# A nanobody against bacterial dephospho-CoA kinase

Target sequence: MPKIGLTGNFGMGKSTVLRLFRKLGAHTFDCDNIVRNLLKNPGIIQQLSRMLGEEILLRRRGKSMINKKRMAEIIFSHPAKRKAVEKIIHPAVVQQIEAAESELVRKNPCPLIVFEVPLLFEAGLENRFDTIITVFTTRERSSKRLLEKGFTPEEIKNRMRAQMPVYRKKELSDFVIDNSGDLRTTELQVRKIVAALSSC

Starting nanobody: EVQLVESGGGLVQAGGSLRLSCAASGFTFGSDYVYWYRQAPGKEREWVAAINTGGSTYYADSVKGRFTISRDNSKNTVYLQMNSLKPEDTAVYYCNVVDVSLVPPNIQYWGQGTQVTVSS

The target is dephospho-CoA kinase, which catalyses the last reaction of coenzyme A synthesis. The site is mostly helical. It includes Phe76 and Arg82, an acidic stretch around Glu122 and Glu126, and a segment from Asn158 to Leu172 that offers exposed backbone. Residues are numbered sequentially along each chain, without an antibody scheme. Every structure and outcome here is computed; none is measured.

## Step 1: Y33L

With Y33L in place, the nanobody is predicted to bind far worse than the starting design. Its CDR1 residue Tyr33 rests against target Glu122 and Met164. Leucine removes the ring and hydroxyl, but the variant has no reliable modelled pose, leaving the cause unclear. The starting design remains the parent sequence, on which the next change is made.

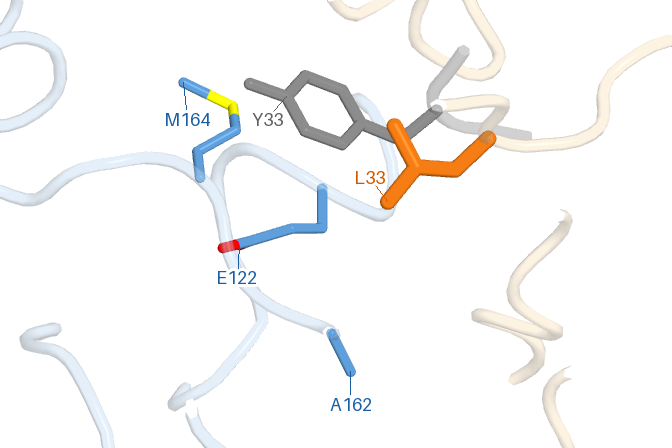
Y33L near target Glu122, Ala162 and Met164, with the old side chain gray, the new one orange and target residues blue. Only one of the repeated predictions is pictured each time, with dashes for its possible hydrogen bonds; the text counts only contacts that most of the models share.

## Step 2: Y59K and L102Y

When Y59K and L102Y are introduced, predicted affinity falls sharply. In the parent sequence, CDR2 Tyr59 hydrogen-bonds through its backbone to target Arg168, and CDR3 Leu102 grazes target Val35. The variant cannot be placed with confidence. Lysine might be repelled by Arg168, or tyrosine might be too bulky, but their effects cannot be separated. Neither is kept.

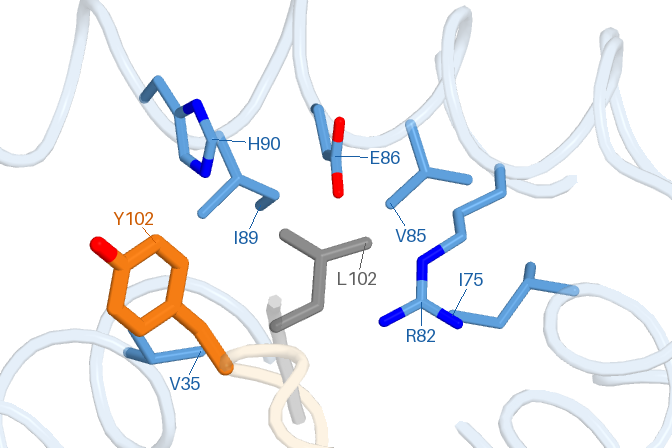
L102Y among target Val35, Ile75, Arg82, Glu86 and Ile89.

## Step 3: N52H and D99V

After N52H and D99V, the nanobody is expected to hold the target far more loosely. CDR2 Asn52 hydrogen-bonds to the backbone of target Phe121 and touches Glu122, while CDR3 Asp99 lies against target Phe76. No dependable pose emerges. Histidine may not reproduce the amide's bonding geometry, though losing the aspartate could matter as much. Both changes are dropped.

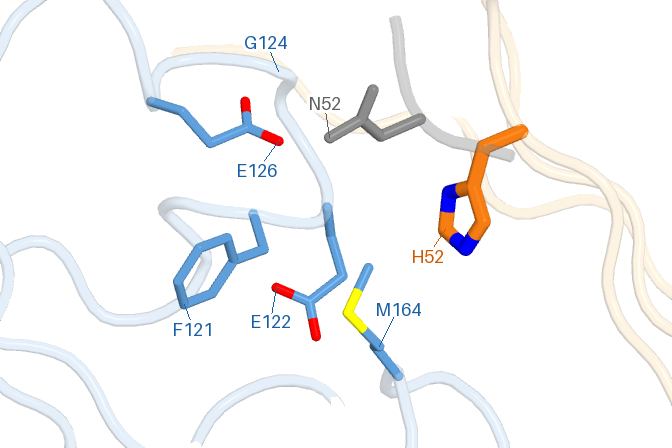
N52H beside target Phe121, Glu122, Gly124 and Glu126.

## Step 4: Y58K

Computed binding after Y58K is greatly reduced. CDR2 Tyr58 lies on target Met164 and Leu172 and hydrogen-bonds to Glu126. Lysine could in principle pair with that glutamate, yet the variant finds no convincing pose. A flexible, charged chain probably covers the nonpolar patch less well than a ring. Tyrosine stays.

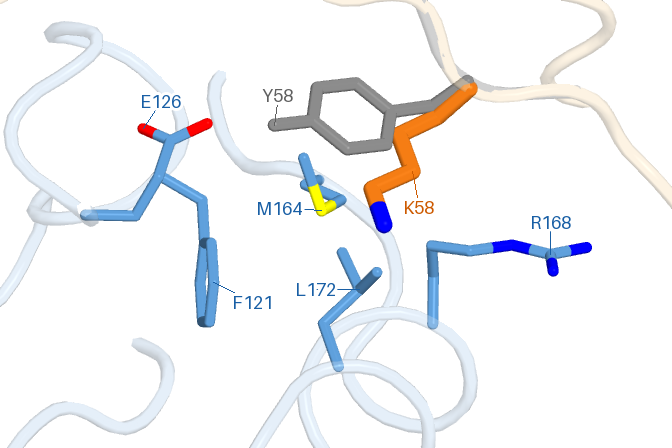
Y58K laid onto the earlier design's pose, near target Glu126, Met164, Arg168 and Leu172.

## Step 5: D32Y

With D32Y in place, the nanobody is predicted to bind far better. Its CDR1 Asp32 has no persistent target contact. Tyrosine packs against target Phe76 and Arg82, hydrogen-bonding to the backbone of the former and also to the arginine. An aromatic ring with a polar tip suits such neighbours, and apparently outweighs the loss of bonds from binder Tyr35 to the backbone of target Ala162 and Gln163. D32Y enters the parent sequence.

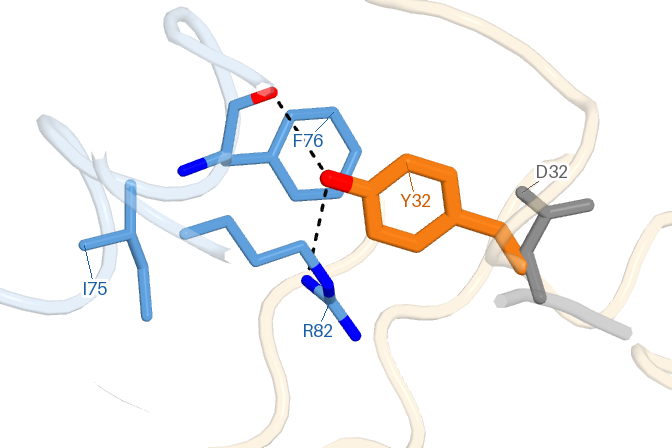
D32Y beside target Ile75, Phe76 and Arg82.

## Step 6: F29I and Y33L

When F29I and Y33L are introduced into CDR1, predicted affinity rises. Binder position 29 makes no lasting target contact in either form, and Leu33 touches target Glu122 as tyrosine does. Nearby, binder Tyr35 trades a hydrogen bond to the backbone of target Arg161 for bonds to that of Ala162 and Met164, and settles against Gln163. Binder Asn52 and Thr53 lose some packing.

The contrast with step 1 suggests that the effect of Leu33 depends on its neighbours, whether Tyr32, Ile29 or both. Both changes are carried forward.

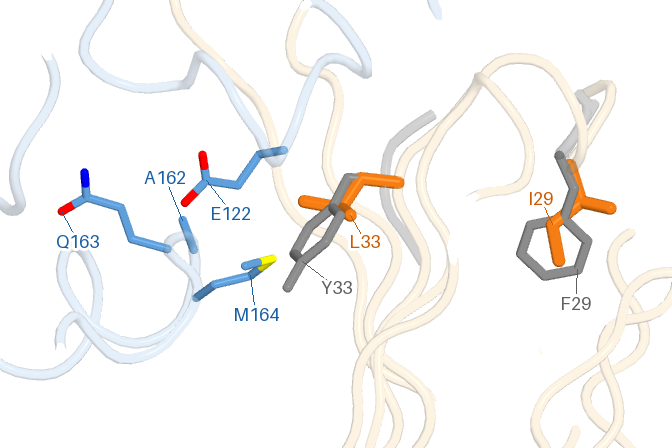
Y33L and F29I, with target Glu122, Ala162, Gln163 and Met164.

## Step 7: Y58F

After Y58F, the nanobody is expected to hold on about as tightly as the parent sequence. Phenylalanine gives up the hydrogen bond to target Glu126, still covers Met164 and Leu172, and also touches Arg168. Taken with step 4, this suggests that the ring matters more than the hydroxyl. The parent sequence keeps Tyr58.

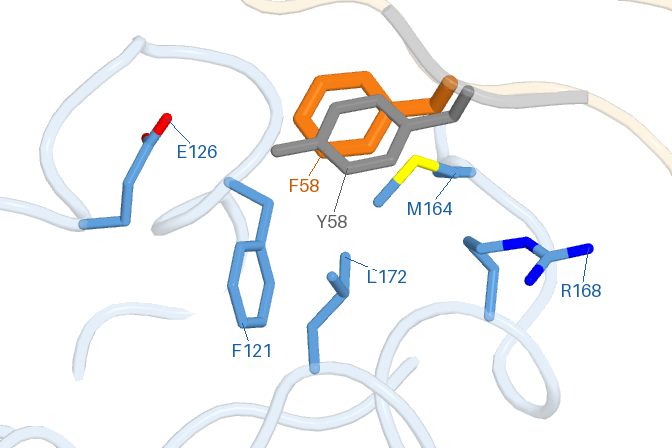
Y58F among target Glu126, Met164, Arg168 and Leu172.

## Step 8: Y35N and V98Q

Computed binding after Y35N and V98Q is much weaker. CDR1 Tyr35 lies along target Ala162, Gln163 and Met164 and bonds to their backbone; asparagine, probably too short, keeps no stable contact. CDR3 Val98 rests on target Ala162, whereas glutamine only brushes it and Leu119. Binder Gln108 and Trp110 also lose contacts with this segment. Either change may contribute, and both are discarded.

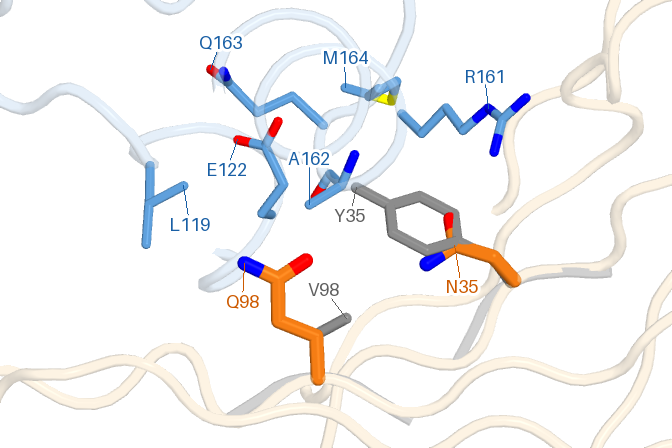
Y35N and V98Q near target Leu119, Glu122 and Arg161 to Met164.

## Step 9: Y59E and I107V

With Y59E and I107V in place, the nanobody is predicted to bind better. Binder Tyr59 now only skims target Arg168, while Glu59 bonds to it through the binder backbone. Framework Asp61 gains a backbone hydrogen bond to target Tyr167. In CDR3, the shorter Val107 retains little of isoleucine's packing on target Ala72. Negative charge may suit the surroundings of Arg168, although Glu59 forms no salt bridge and neither change is tested alone. Both join the parent sequence.

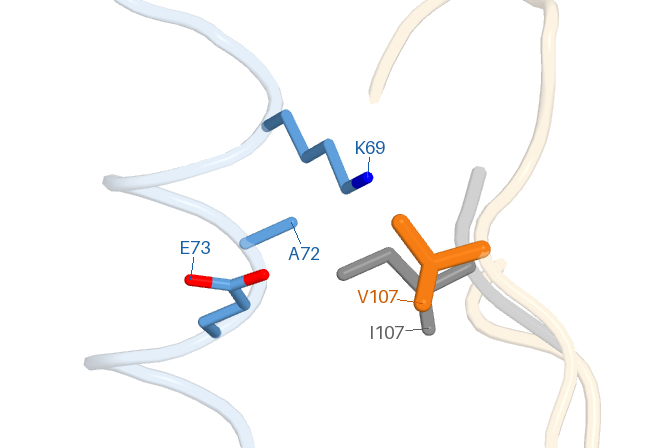
I107V near target Lys69, Ala72 and Glu73.

## Step 10: A50Y and Q108N

When A50Y and Q108N are introduced, predicted affinity drops steeply. CDR2 Ala50 lightly touches target Met164. CDR3 Gln108 hydrogen-bonds to the backbone and side chain of target Asn158 and contacts Ala162. Tyrosine may crowd the interface and asparagine may fall short, but there is no trustworthy pose to support either idea. The parent sequence stands.

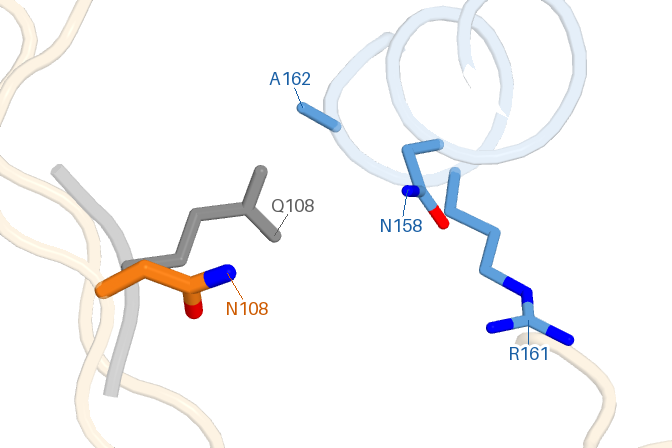
Q108N beside target Asn158, Arg161 and Ala162.

## Step 11: L33F and S56R

After L33F and S56R, the modelled hold on the target is far looser. Binder Phe33 still touches target Glu122, and CDR2 Arg56 replaces serine's hydrogen bond to target Glu126 with a salt bridge. These local contacts do not explain the decline. Farther away, binder Leu102 leaves target Met71 and Ala72, and binder Val103 leaves target Arg36, so the added bulk may disturb the overall fit. Neither change is retained.

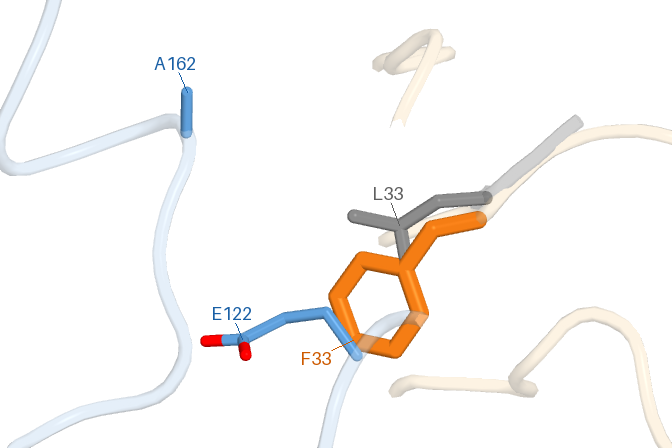
L33F near target Glu122 and Ala162.

## Step 12: N52D

Predicted binding after N52D is greatly reduced. Binder Asn52 bonds to the backbone of target Phe121 and sits against Glu122 and Gly124; the variant has no well-defined pose. Aspartate is similar in size, but its side chain cannot donate a hydrogen bond and brings negative charge to an acidic patch. Either property could account for the loss. Asparagine stays.

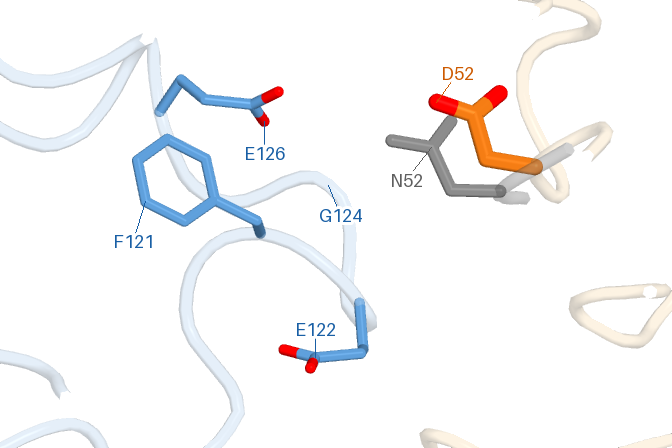
N52D beside target Phe121, Glu122, Gly124 and Glu126.

## Step 13: V98W

With V98W in place, the nanobody is predicted to bind far worse. Tryptophan contacts target Ala162 as valine does, but binder Tyr35 and Tyr37 lose their packing on target Gln163 and Arg161, respectively. The large indole plausibly pushes its neighbours away from the surface. Valine is kept.

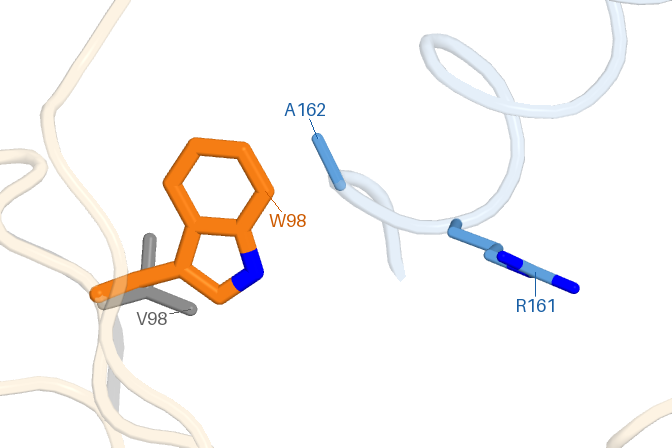
V98W next to target Arg161 and Ala162.

## Step 14: V103D and Y109G

When V103D and Y109G are introduced into CDR3, computed affinity falls sharply. Binder Val103 nestles among target Asp32, Val35, Arg36 and Lys68. Aspartate forms a salt bridge with Arg36 but also approaches the like charge of target Asp32. Glycine removes the contact of binder Tyr109 with target Phe76, and other CDR3 contacts rearrange. Repulsion and lost packing may both contribute. The pair is dropped.

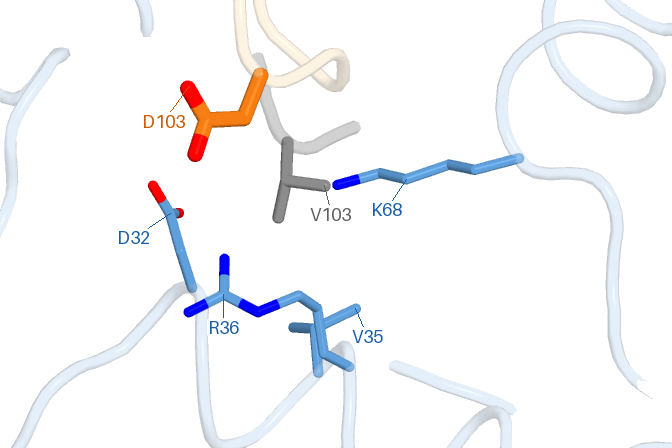
V103D among target Asp32, Val35, Arg36 and Lys68.

## Step 15: Y32D and Q108E

After Y32D and Q108E, the nanobody is expected to hold on far more loosely. The first change removes the ring lying on target Phe76 and Arg82, and the second replaces the amide bonded to target Asn158 with a carboxylate. No reliable pose results. Step 5 suggests that losing tyrosine is costly, while the share due to Q108E is unknown. Neither is adopted.

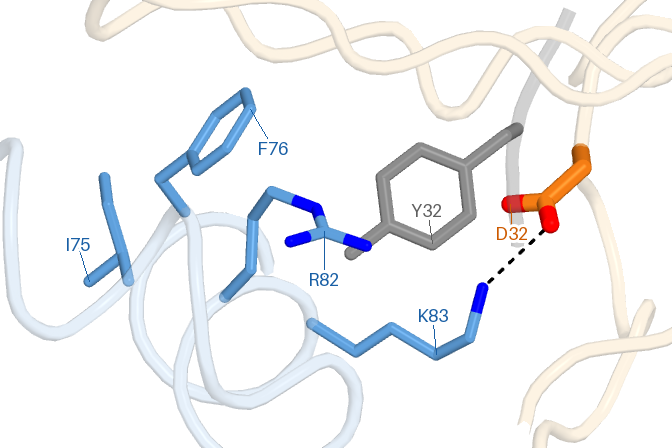
Y32D near target Ile75, Phe76, Arg82 and Lys83.

## The resulting design

The best design is that of step 9. It carries F29I, D32Y, Y33L, Y59E and I107V, has a confidently modelled interface, and is predicted to bind far better than the start.

Final nanobody: EVQLVESGGGLVQAGGSLRLSCAASGFTIGSYLVYWYRQAPGKEREWVAAINTGGSTYEADSVKGRFTISRDNSKNTVYLQMNSLKPEDTAVYYCNVVDVSLVPPNVQYWGQGTQVTVSS

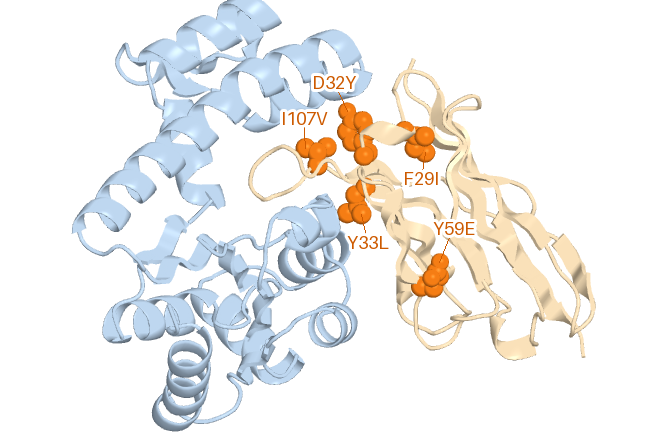
The final complex, with the target pale blue, the binder pale orange and side chains that differ from the start as orange spheres.

## What the target asks of a binder

The predictions most clearly favor tyrosine at binder position 32, where it packs and hydrogen-bonds with target Phe76 and Arg82. They also favor an aromatic ring at 58 over target Met164 and Leu172, a neutral amide at 52 against the backbone of target Phe121, and a compact nonpolar residue at 98 on target Ala162.

Paired changes give less direct support to binder Tyr35 and Gln108, which reach exposed target backbone, and to packing by binder Val103 and Tyr109. With Tyr32 present, the predictions favor the binder pairs Ile29 with Leu33 and Glu59 with Val107.

They disfavor aspartate at 52, lysine at 58 and great bulk at 98. A new salt bridge is no guarantee of improvement: the variants that gain one at 56 or 103 lose packing elsewhere and are predicted to bind far worse.